Editing a helical minibinder against a chorismate mutase

The target, a chorismate mutase from Kitasatospora: MTTVDPRITDLRQRIDALDEQLVAVLAERVAVVREVSRYKTDEASVKAPDRVEQVVAKVRALADGHGLPADLVERLYRLLIAELTAVELACVEERVAGRP

The starting binder, a minibinder of 90 residues: DLRELFKAFRKLLKAYRKFLENVEKGDKKKAEKLYKKTMKLAKKVKKLIKKEEKNPEELTEEEKFYVRFFKRQAKSIMSHLLKEKKKMNQ

Co-folded model of the target and the binder:
Amino acid sequence: MTTVDPRITDLRQRIDALDEQLVAVLAERVAVVREVSRYKTDEASVKAPDRVEQVVAKVRALADGHGLPADLVERLYRLLIAELTAVELACVEERVAGRP
Amino acid sequence: DLRELFKAFRKLLKAYRKFLENVEKGDKKKAEKLYKKTMKLAKKVKKLIKKEEKNPEELTEEEKFYVRFFKRQAKSIMSHLLKEKKKMNQ
């Protein structure tokens, strides 16, 4: 049985702690977005500027401020939004399309 | 019937995810093929949304919300596809 360098073990523990934070923040974001969706039922809300593009612009600026590649962060967020949209679609299909 | 719309939208999201992945890889040929497929699916979704909007009395308030939601998502996807297509031509 080989031993792992203690410095690698420490770094892995720090990564694990960061991943816990990321998942927790992601869960909170999902909950907030769902809450917002409860209030967007009128025609004016539908005609509002493209919120996805607004989010992308903001996260690109945040990426720049943290020294992260803006294109990378944009792609992650577009994928995140698409995947969460797919989750929402699956929930809606079970609830709405299943009605006689 | 919203089932056709939901199925088309699911296909759109799947194609768009693959498009995003192949833009990241820098595979220009694959990204262009996926651009065309995703744009075609987005236009189909847009057409189906217009069909549902012609008969709004047949939709519950929840169904109206999701039709509007999917409309916004499809519009955003189309806008992003056009933006990425311009980059691929440079």
């Amino acid at each position: 049985m080989t031993t792992v360098d203690p410095r690698i073990t420490d770094l892995r523990q720090r990564i694990d702690a960061l991943d816990e934070q990321l998942v927790a923040v992601l869960a909170e974001r999902v909950a907030v977005v769902r809450e917002v969706s409860r209030y967007k039922t009128d025609e004016a809300s539908v005609k509002a500027p493209d919120r996805v593009e607004q989010v992308v612009a903001k996260v690109r600026a945040l990426a720049d401020g943290h020294g992260l590649p803006a294109d990378l962060v944009e792609r992650l967020y577009r994928l995140l939004i698409a995947e969460l949209t797919a989750v929402e679609l699956a929930c809606v299909e079970e609830r709405v399309a299943g009605r006689p | 019937d919203l089932r056709e719309l939901f199925k088309a939208f699911r296909k759109l999201l799947k194609a768009y995810r693959k498009f995003l992945e192949n833009v990241e890889k820098g595979d220009k040929k694959k990204a262009e093929k996926l651009y065309k497929k995703t744009m075609k699916l987005a236009k189909k979704v847009k057409k189906l949304i217009k069909k549902e909007e012609k008969n709004p009395e047949e939709l519950t308030e929840e169904e109206k919300f999701y039709v509007r939601f999917f409309k916004r998502q499809a519009k955003s996807i189309m806008s992003h596809l056009l933006k990425e297509k311009k980059k691929m031509n440079q």

The site is mostly a helical stretch of the target from E74 to V96, where the nonpolar L79, A82, A86, L89 and V92 lie among charged side chains. The binder's first helix runs along this stretch, and its third helix also reaches the target's K40, T41 and V52. All structures here are modelled, so every effect on binding is a prediction rather than a measurement. Each design is made from, and compared with, the best one so far, called the template. Edits always name binder residues.

The first design is Y66Q, in the third helix, where the tyrosine lies against the target's E88 and V92 and hydrogen-bonds to E88 and R95. There is reason to expect that it makes binding weaker. No reliable pose emerges, but glutamine plausibly cannot replace the broad surface of the ring.

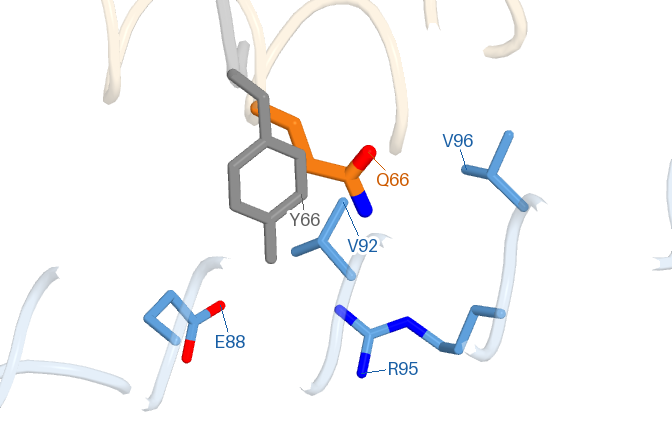
Y66Q near target E88, V92 and R95, with the old side chain gray, the new one orange and target residues blue. These views use one predicted model apiece and draw its polar contacts as dashes; some don't hold up in repeat predictions, and the text doesn't count them.

E62S, in the same helix, replaces a glutamate that forms a salt bridge with target R95. The modelled interaction is weakened. The binder's placement becomes uncertain, and the likely cost is the charge pair, which a short, neutral serine cannot make.

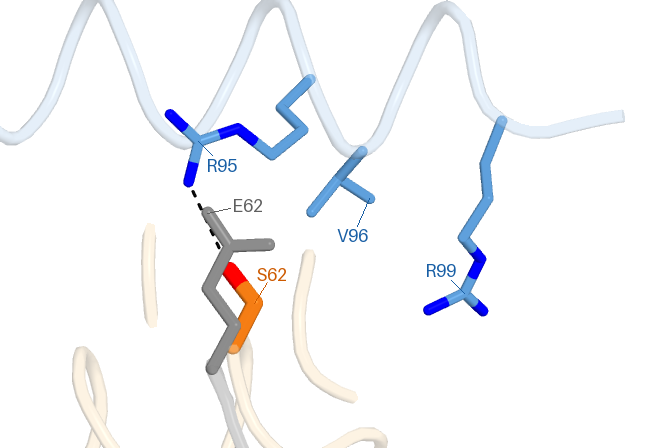
E62S beside target R95, V96 and R99.

R17E/E62M/S76H alters both helices. R17 touches target L79 and pairs with E83, E62 pairs with R95, and S76 rests against V52. Predicted affinity falls far below the template's, with no dependable pose. Giving up salt bridges and placing an acid near target E83 could both hurt, though the edits cannot be separated.

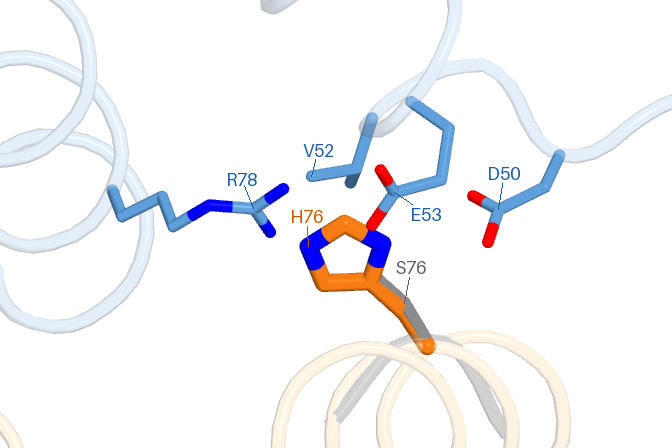
S76H near target D50, V52, E53 and R78, with the variant laid onto the earlier pose.

S76I changes only the serine beside target V52. The variant shows essentially unchanged predicted binding. Isoleucine reaches target D50 as well, while binder R68 gains a salt bridge with target D42 and binder F65 leaves K40. There seems to be room here, but little reward for nonpolar bulk.

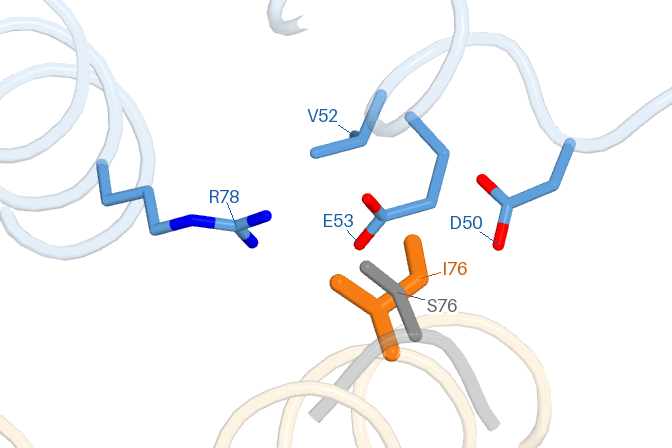
S76I among target D50, V52, E53 and R78.

R72F replaces a third-helix arginine that only grazes target S45 and V46. Binding is expected to be neither stronger nor weaker. The ring settles against target A48, apparently trading one marginal contact for another.

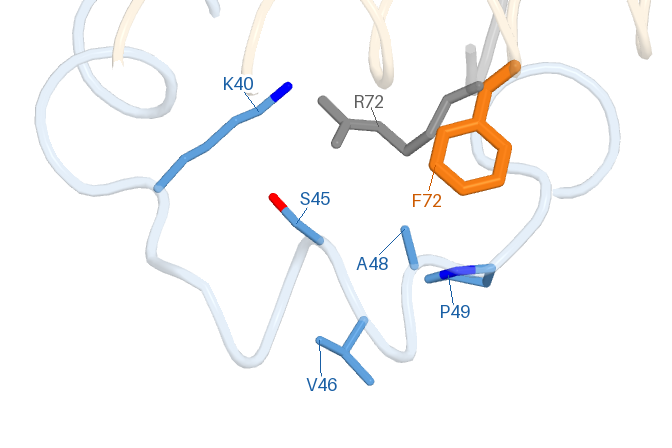
R72F near target S45, V46 and A48.

R10Q, in the first helix, edits the salt-bridge partner of target E93. The computed interaction is weakened, and the pose is left in doubt. Glutamine is long and polar but uncharged, which suggests that the positive charge matters.

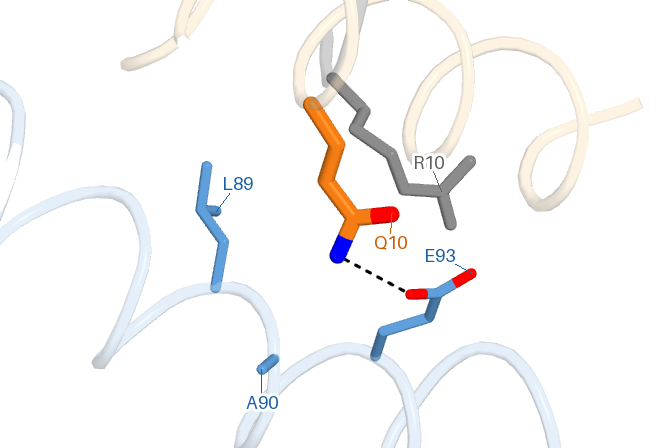
R10Q beside target L89, A90 and E93.

F6L shrinks a first-helix side chain that lies against target L89, V92, E93 and V96. Predicted affinity increases, and this design becomes the template. Leucine keeps the same partners, while binder R3 now touches target V96 and hydrogen-bonds to its backbone, and binder F65 loses K40. The smaller residue may let this end of the helix settle differently.

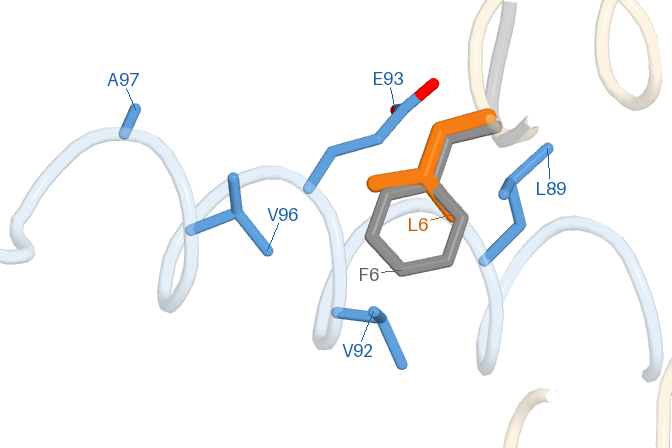
F6L against target L89, V92, E93 and V96.

E24I, further along the first helix, replaces a glutamate that lies against target R75 and forms a salt bridge with it, but also sits near the acidic D71. The variant shows improved predicted binding and becomes the template. Isoleucine stays against R75, binder V23 joins it there, and binder R17 and F65 add contact with target E83 and K40, respectively. Covering the arginine's aliphatic stem while avoiding repulsion from D71 probably outweighs the lost bridge.

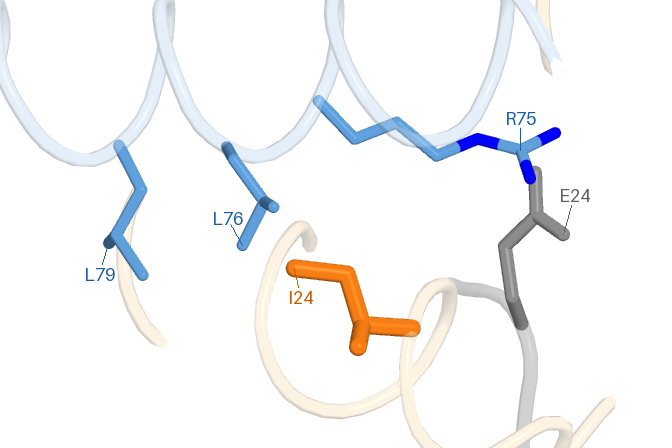
E24I near target R75, L76 and L79, with the old binder laid onto the new pose.

E62M, now made alone, again replaces the partner of target R95. There is reason to expect much weaker binding. Methionine scarcely reaches R95, and binder S76 loses a hydrogen bond to target R78. Since neither a small polar residue nor a long nonpolar one substitutes for glutamate, the negative charge is probably what counts.

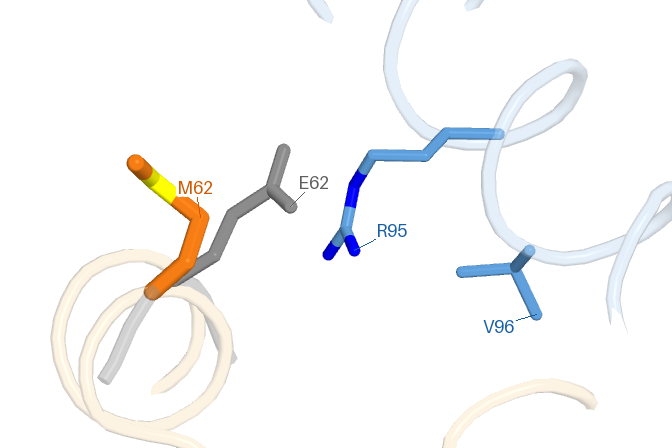
E62M beside target R95 and V96.

H80N edits a third-helix histidine resting against target R78. The modelled interaction is preserved. Asparagine keeps the contact and adds a hydrogen bond, and binder Q73 reaches target T85, but binder K83 moves near the like-charged R78. These changes may cancel, and the template keeps histidine.

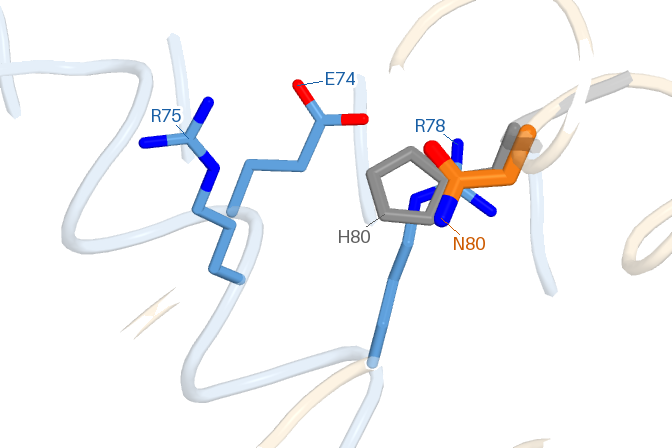
H80N near target E74, R75 and R78.

V23R/F65E/F69A replaces nonpolar residues touching the target at R75, at K40 and S45, and at T85, respectively. Predicted affinity roughly matches the template's. R23 keeps its contact despite the like charge, E65 only brushes its neighbours, and A69 has no lasting partner. New contacts from binder L20 and E21 to target R75 and L79 may compensate, but neither phenylalanine appears indispensable.

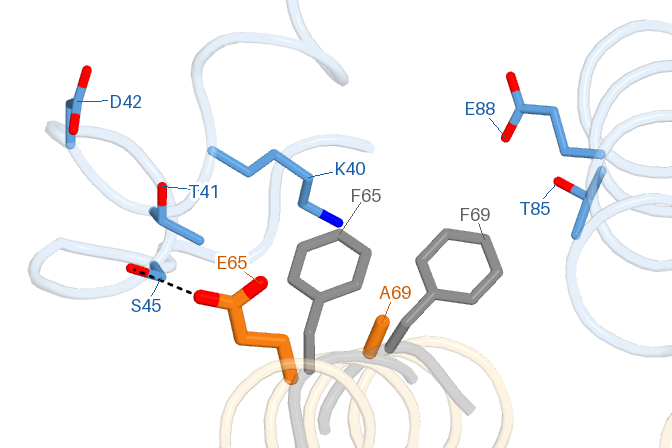
F65E and F69A near target K40, S45, T85 and E88.

In L6N/Y16N/Y66R, the original leucine touches target L89, V92 and E93, Y16 skims R78 and A82, and Y66 covers E88 and V92 while hydrogen-bonding to R95. The variant shows greatly reduced predicted binding and cannot be placed with confidence. Stripping nonpolar cover from around V92 and bringing an arginine toward R95 are plausible causes, though no edit is isolated.

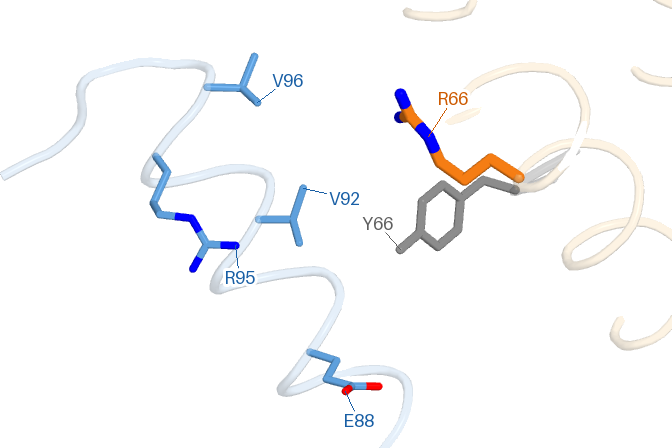
Y66R beside target E88, V92, R95 and V96.

S79A changes a third-helix serine with no persistent target contact. Binding is expected to stay about the same. Alanine finds no partner either, as suits a position outside the interface.

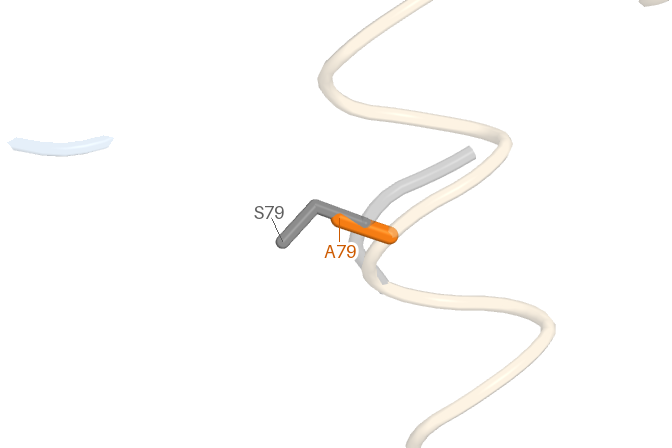
S79A, with no target residue close enough to be drawn.

R10F replaces the arginine that pairs with target E93 and, in this template, also touches L89. The computed interaction is weakened. The ring meets target A86, L89 and E93, but the salt bridge is gone and binder F9 loses target T85. As with glutamine, a neutral side chain seems unable to make up for the charge.

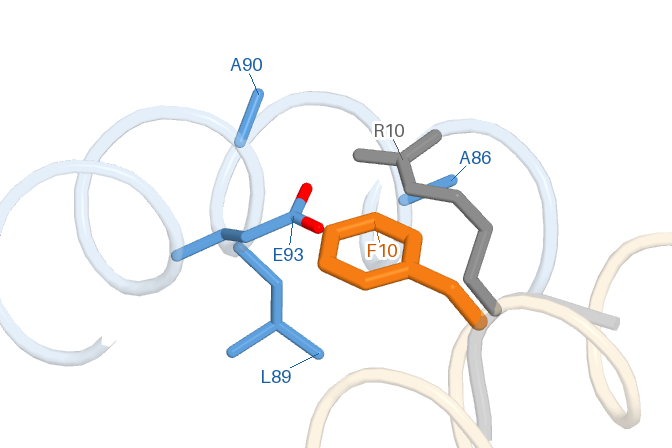
R10F against target A86, L89, A90 and E93.

L6F/E63Q/S76N restores the starting phenylalanine and edits the third helix. In the template, L6 touches target L89, V92 and E93, E63 pairs with R99, and S76 hydrogen-bonds to E53 and R78. Predicted affinity increases, and all three edits are carried forward. F6 now lies against target E93, V96 and A97. Q63 touches V96 and hydrogen-bonds to the backbone of V96 and G98, while N76 hydrogen-bonds to D50 and touches E53. The binder's D1 and L2 also engage target G98 and A97, including a bond between backbones, although binder Y66 loses its hydrogen bond to R95 and binder F9 and R10 each shed a contact. A closer hold on the target's C-terminal end may explain the gain, but no single edit can be credited. Leucine was favored earlier, so the choice at position 6 may depend on context.

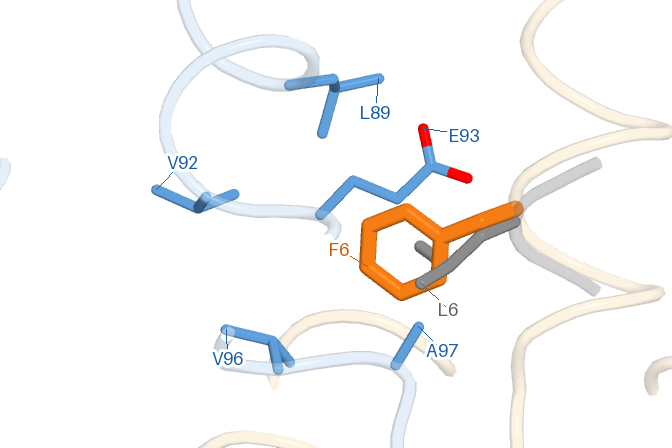
L6F near target L89, V92, E93, V96 and A97.

K83S, late in the third helix, replaces a lysine that pairs with target E74 but lies near the positive R60. The variant shows about the same predicted binding. Serine makes no stable contact, and binder K87 leans onto target D71. An attraction and a repulsion have probably been removed together.

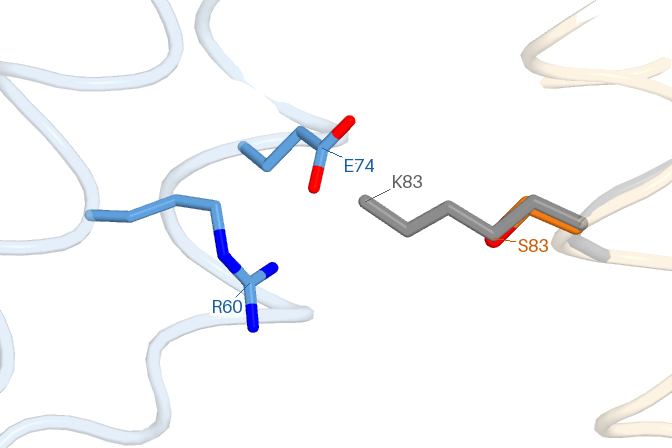
K83S near target R60 and E74.

E58Q edits a binder loop residue that just brushes target P100. There is reason to expect neither stronger nor weaker binding. Glutamine has no consistent partner, so this position seems peripheral.

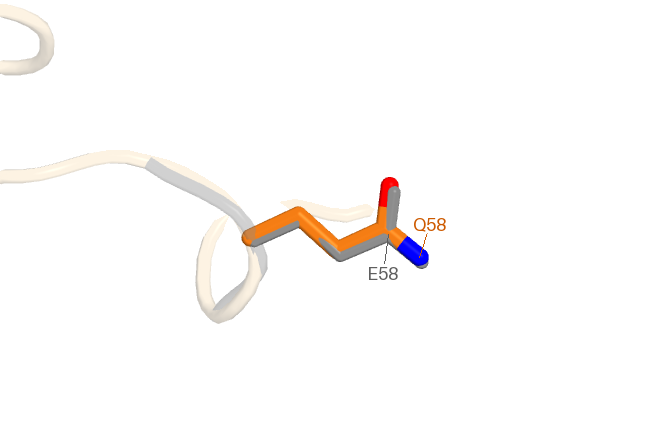
E58Q, with no target residue within drawing range.

F69N/K83A/K87E lies wholly in the third helix. F69 touches target T85, K83 pairs with E74 near R60, and K87 pairs with D71 near R60 and R75. The modelled interaction is weakened. N69 and A83 lose their partners, E87 faces the like-charged D71, and binder E62 loses contact with target K40. Other substitutions at 69 and 83 were tolerated, which casts suspicion on the charge reversal at 87 without isolating it.

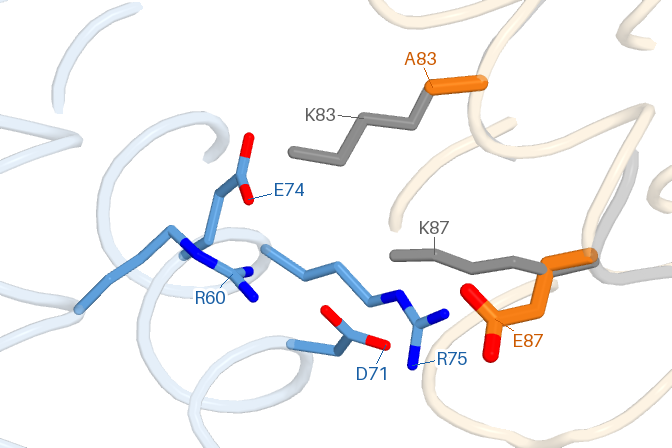
K87E and K83A near target R60, D71, E74 and R75.

The best design overall is the one produced by L6F/E63Q/S76N. It differs from the start by E24I/E63Q/S76N, has a confidently modelled interface, and is predicted to bind far better.

Its sequence is: DLRELFKAFRKLLKAYRKFLENVIKGDKKKAEKLYKKTMKLAKKVKKLIKKEEKNPEELTEEQKFYVRFFKRQAKNIMSHLLKEKKKMNQ

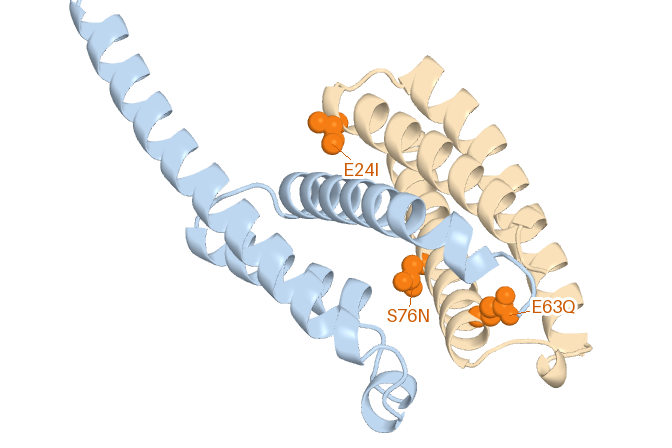
The final complex, with the target pale blue, the binder pale orange and side chains that differ from the start as orange spheres.

The predictions favor a binder that covers the target's helix with nonpolar side chains and meets particular charges along it. The clearest needs are an acid at binder position 62 for target R95, an arginine at 10 for target E93, and tyrosine at 66 over target V92. Position 6 suits leucine or phenylalanine near target V96, and 24 favors isoleucine over glutamate against target R75. Binder L13 and L20 cover the stretch from target R78 to A86 but were never varied. The neutral amides Q63 and N76, bonding to the target's C-terminal backbone and D50, are favored as part of a combination. Binder positions 58, 72, 79, 80 and 83 tolerate the single changes tried, without gain. The predictions argue against neutralizing positions 10 or 62 or replacing the ring at 66 with a polar chain and, less certainly, against a polar residue at 6 or acids at 17 and 87, which face the target's E83 and D71.